A minibinder against a mycobacterial AB hydrolase-1 domain protein

The starting design is a 73-residue minibinder that lays its first strand alongside a strand of its target, an AB hydrolase-1 domain-containing protein from Mycobacteriaceae. All structures and binding effects described here are computed, and none has been measured.

Target sequence: MEYAPGRSIDLFGAPCDPTVLLWHGTQKDARRTVRTLANLLADRGLGVAVPDWDSHSDDGGRSDLLLSVDYARSWSEKPDGLVLVGWSLGGVAAAGLTMDAADHGLVLAHTVCLAGAFMVPDPISGTNVTDRLGGSRARYNASADRYEPADDPDTEGVADVVADHVATAAGVTQAG

Starting binder: MIEEFEKFLSDNEFTEEIIKKKEKVLEEYKKEMTEEERENFRELPMLTISDGKIEFYIFFFDENGRLLAKIKF

Binder residues P45, L47 and I49 form backbone hydrogen bonds with target A115, C113 and T111. On one flank, the binder's first helix rests against target M99, V129 and L133. On the other, binder Y57, F59 and F61 cover a target helix bearing V158, V161 and H165. Each step mutates the incumbent, the best design so far. Every residue mentioned with a number above 73 belongs to the target, and the rest belong to the binder.

The first step is F14P/I18F/I49F. Versus the incumbent, this variant is probably an equally good binder. On the first strand, F49 keeps the backbone bond to target T111 and the packing on T98 and T111, and also reaches A95. In the second helix, P14 meets target A138 while F18 makes no lasting contact. Elsewhere F59 slips off target H165, so gains and losses may cancel. The starting design stays.

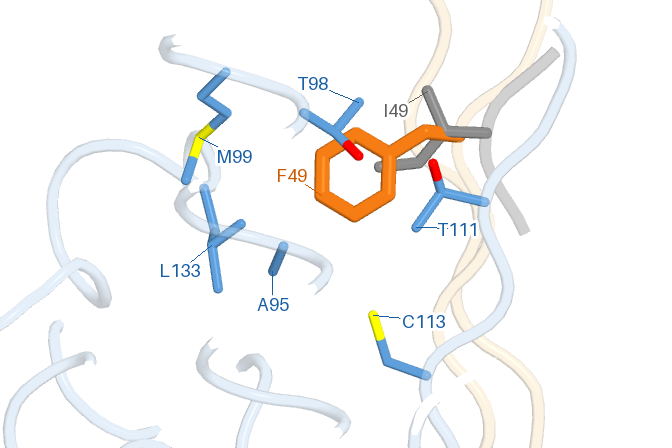
I49F near target A95, T98 and T111, with the old side chain gray, the new one orange and the target's residues blue. The close-ups each come from a single predicted structure, whose polar contacts are dashed; the discussion ignores those that don't recur across predictions.

Next comes E6K/S10L/E55D. Taken as a set, these mutations appear binding-neutral in the model and are not kept. In the first helix, lysine leans on target L133 as glutamate did, presumably through the hydrocarbon stem they share. L10, like the serine, only grazes target G134 and G135, and position 55 stays out of contact.

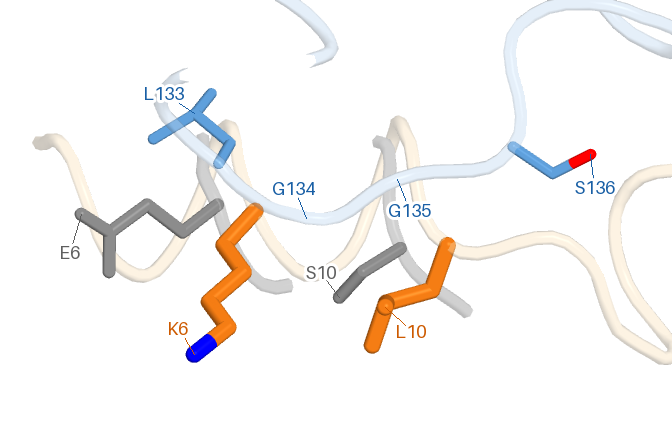
S10L and E6K beside target L133, G134 and G135.

If E6R/E43Q is introduced, binding is predicted to stay about the same. R6 only brushes target L133, and position 43, on the first strand, remains at the fringe of target D145 and Y147. Neither new side chain finds a firm partner, and the incumbent stands.

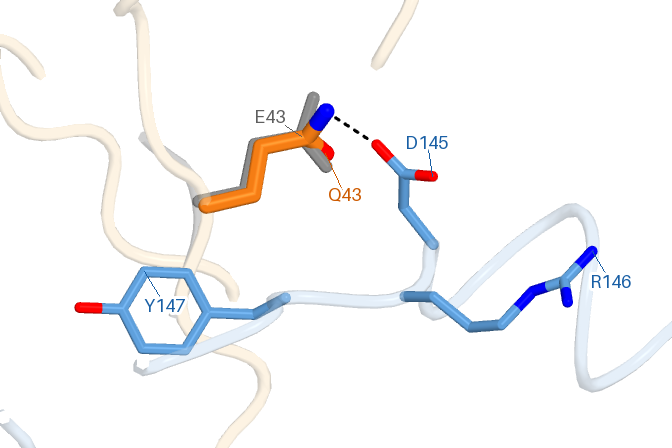
E43Q near target D145, R146 and Y147.

With F14P/M46A, the modelled grip is no tighter or looser than before. M46 lies across target V112, L114 and H165, whereas alanine scarcely reaches that surface. The pose shifts, and P14 takes over from T15 against target R139. The contacts do not make clear why losing so much side chain is tolerated. The pair is set aside.

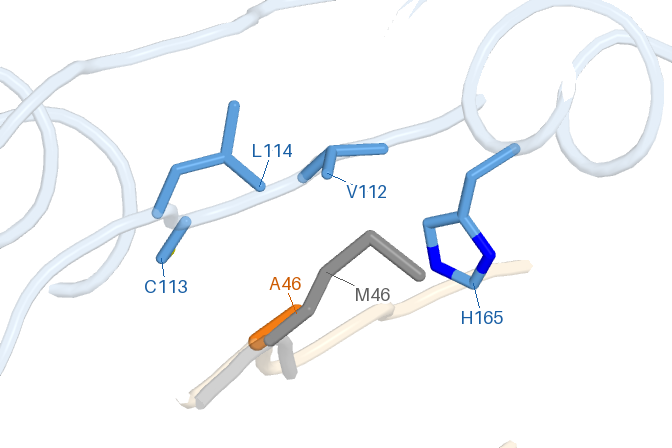
M46A facing target V112, L114 and H165.

F5E/T15M/F41D probably binds about as well as the incumbent and is also left behind. Glutamate gives up the hydrophobic contacts of F5 with target M99, V129 and L133. In a shifted pose, however, M15 packs on target Y140 and binder D11 forms a salt bridge with target R139, which may compensate. The loop residue D41 only skims the target.

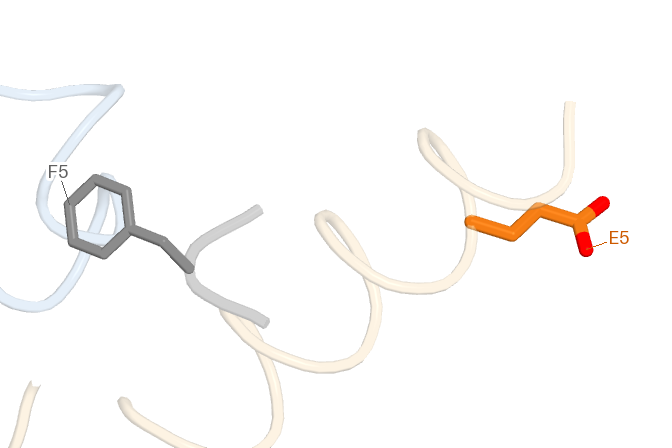
F5E, with the old binder laid onto the new pose and no target residue close enough to be drawn.

Taken together, N12P/T48V appears to favor binding in the prediction, and the variant becomes the incumbent. The contacts alone do not explain this: position 12 makes no steady contact before or after, and position 48 packs on target V112 either way. Valine replaces threonine's hydroxyl with a methyl, plausibly a better match for a nonpolar neighbor, while proline may steady the start of the second helix. Their contributions cannot be separated.

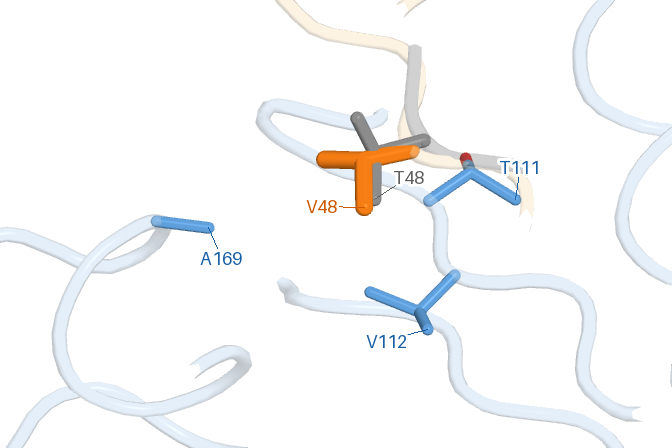
T48V beside target T111, V112 and A169.

On introducing L44F/S50G/F61L, binding is expected to weaken. F44 adds target L114, Y147, V158 and V162 to the leucine's contacts with W87 and A115, but the pose shifts. Glycine forfeits the hydrogen bond from S50 to target H110, although D51 picks one up. On the second strand, L61 holds target V158 but loses V161, and F59 leaves H165. A bulkier residue at 44 may be levering the sheet away from this helix. The incumbent remains.

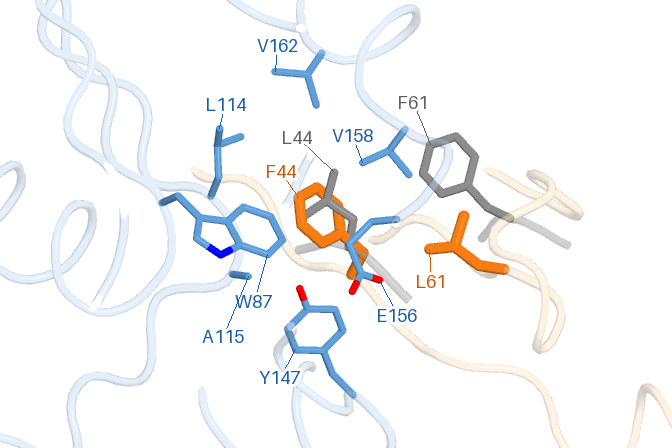
L44F and F61L among target W87, L114, Y147, V158 and V162.

The L9M/E43K variant's predicted grip matches the incumbent's. In the first helix, the flexible methionine retains leucine's contacts with target F118 and Y140 and adds T130 and L133. K43 and K22 both form salt bridges with target D145. Exposed charge pairs often yield little because they compete with water, which may apply here. Neither mutation is adopted.

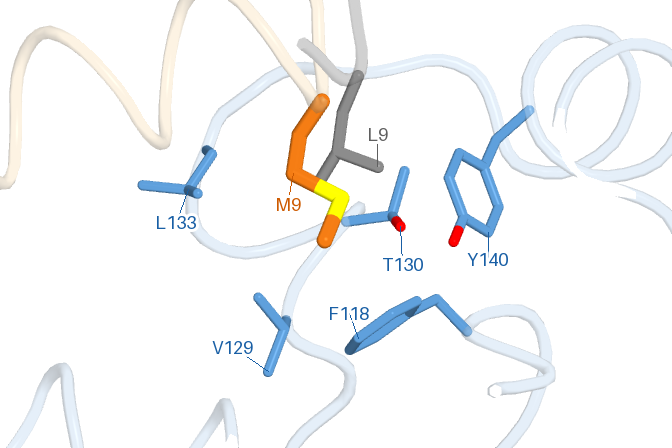
L9M among target F118, T130, L133 and Y140.

Against the incumbent, L9I/V48Q/G65W is probably the weaker binder and is dropped. Isoleucine, branched close to the backbone, trades target F118 and Y140 for V129, T130 and L133. Q48 exchanges packing on target V112 for a hydrogen bond to H165, and the loop residue W65 spreads over target Y147, T155 and V158. The pose moves, parting F59 from H165 and F61 from V161. The new contacts seem a poor substitute for the established nonpolar ones.

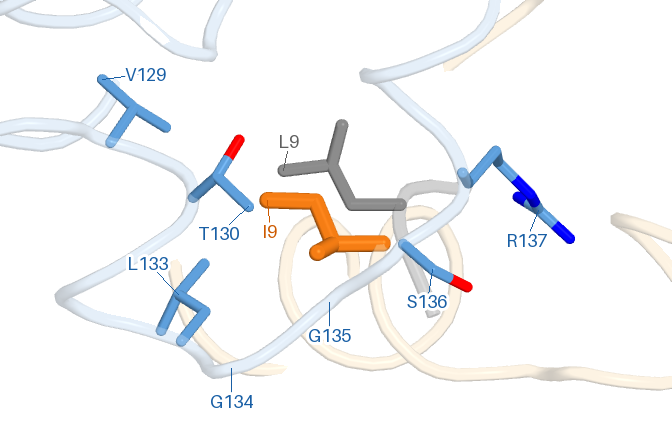
L9I near target V129, T130 and L133.

As a group, L9M/D11S/L44F is predicted to disfavor binding and is not retained. M9 still touches target F118 and Y140, and the loop residue S11 merely grazes target R139. F44 again reaches target V158 and V162, and again the pose shifts. Since L9M was tolerated earlier and both variants carrying L44F fare worse, the phenylalanine is the likeliest cause, though it is never tested alone.

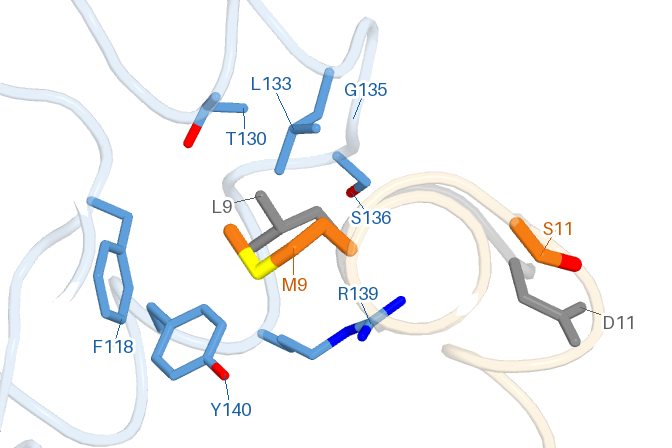
L9M and D11S near target F118, L133, R139 and Y140.

If K20P/E43F/I49W is introduced, the model expects weaker binding, so the incumbent holds. F43 gains packing on target Y147 and a backbone bond to A150. W49 keeps target T98 and T111 but loses A95, and nearby L47 loses F118. Tryptophan may be too large where phenylalanine was tolerated. Alternatively P20, though it makes no target contact, may disrupt the second helix from within.

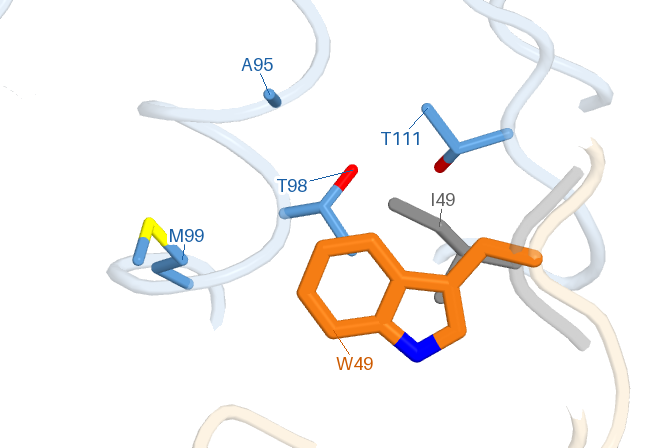
I49W beside target A95, T98 and T111.

The computed grip of E23I/F61I/N64Q is looser than before, and it is discarded. Position 23 stays away from the target, and Q64 loses only a faint contact with target T155. I61 repeats the pattern of L61, keeping target V158 while V161 is released and F59 leaves H165. This suggests that the aromatic ring spans both valines better than a smaller aliphatic group can.

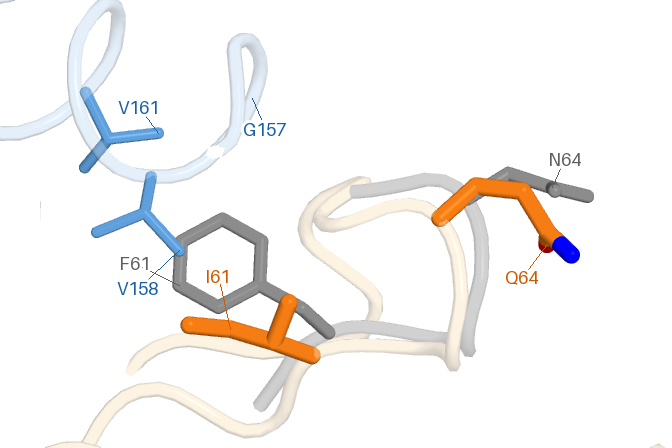
F61I and N64Q near target G157, V158 and V161.

Versus the incumbent, F5L/S10I/P45Q is probably the stronger binder, and it takes over. L5 still packs on target M99 and L133, though no longer on A95. I10 turns a marginal position into one that packs on target T130, L133 and G135. Q45 preserves the backbone bond to target A115, and just upstream R42 and E43 engage target E148, the latter through its backbone. Removing proline may let the strand pair further, but the three mutations share the credit.

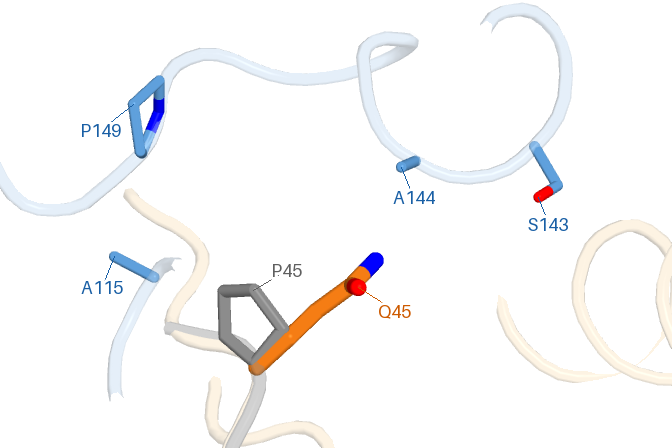
P45Q near target A115, S143, A144 and P149.

In combination, L9A/P12V/I18L appears to disfavor binding in the model and is not carried forward. Alanine keeps target L133 but cannot reach F118 or Y140. P12, which in this incumbent packs on target R139, gives way to a valine with no steady contact, and L18 has none either. I10 also loses target T130 and G135, consistent with the helices becoming less firmly seated.

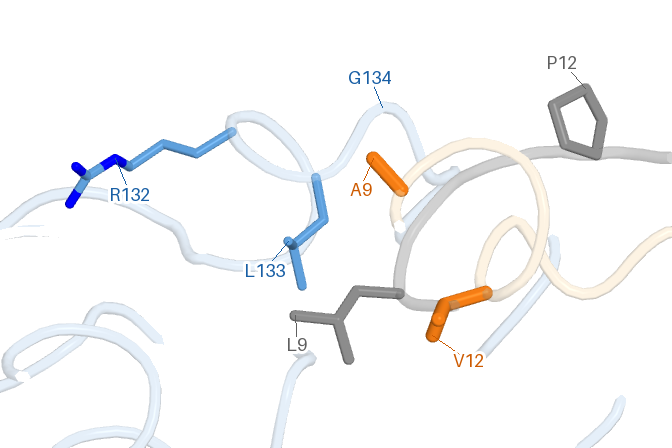
L9A and P12V near target R132, L133 and G134, with the old binder laid onto the new pose.

With E6K/T15K/L47I introduced, binding is predicted to stay about the same. K6 settles on target L133, and I47 keeps the backbone bond to target C113 while packing on F118. In exchange, K15 gives up threonine's contact with target S143, and L9 loses Y140. These changes seem to balance, and the incumbent is kept.

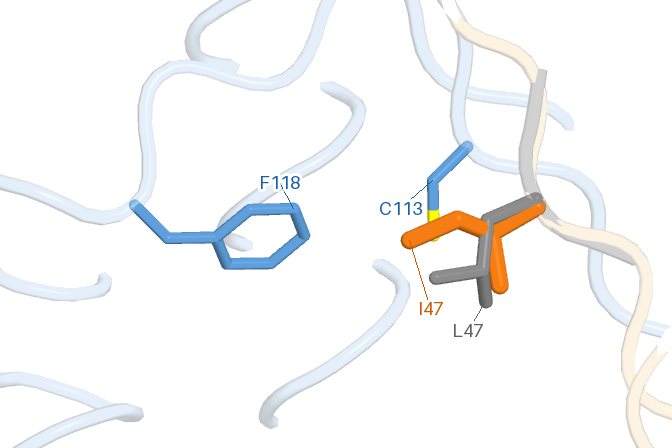
L47I beside target C113 and F118.

The best design overall therefore carries N12P/T48V and F5L/S10I/P45Q. It is predicted to bind better than the start, with a confidently modelled interface.

Final binder: MIEELEKFLIDPEFTEEIIKKKEKVLEEYKKEMTEEERENFRELQMLVISDGKIEFYIFFFDENGRLLAKIKF

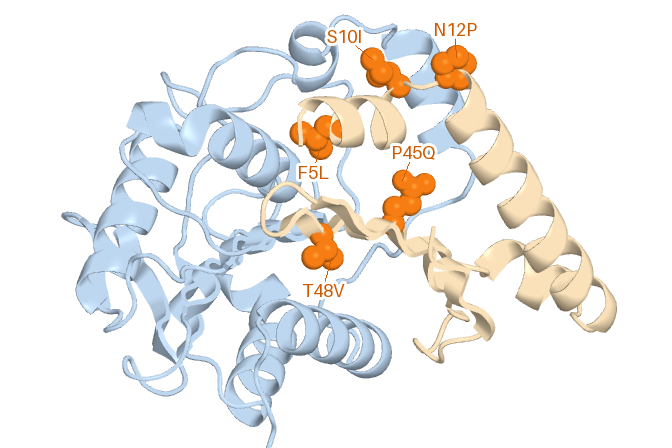
The final complex, with the target pale blue, the binder pale orange and side chains that differ from the start as orange spheres.

The predictions favor a binder built around strand pairing, with backbone bonds from positions 45, 47 and 49 to target A115, C113 and T111, extended by position 43 toward E148 and A150. Along this strand they favor moderately sized nonpolar side chains: leucine at 44 against target W87, valine at 48 against V112, leucine or isoleucine at 47, and isoleucine or phenylalanine at 49.

On one flank, the favored design sets L5, L9 and I10 around target L133, with leucine or methionine at 9 reaching F118 and Y140, and proline at 12. On the other, it keeps F59 and F61 over target V158, V161 and H165. Charge changes at 6 and 43 bring no predicted gain. The substitutions to avoid, with the caution that each came with other mutations, are phenylalanine at 44, tryptophan at 49, glutamine at 48, alanine or isoleucine at 9, leucine or isoleucine at 61, and proline inside the second helix at 20.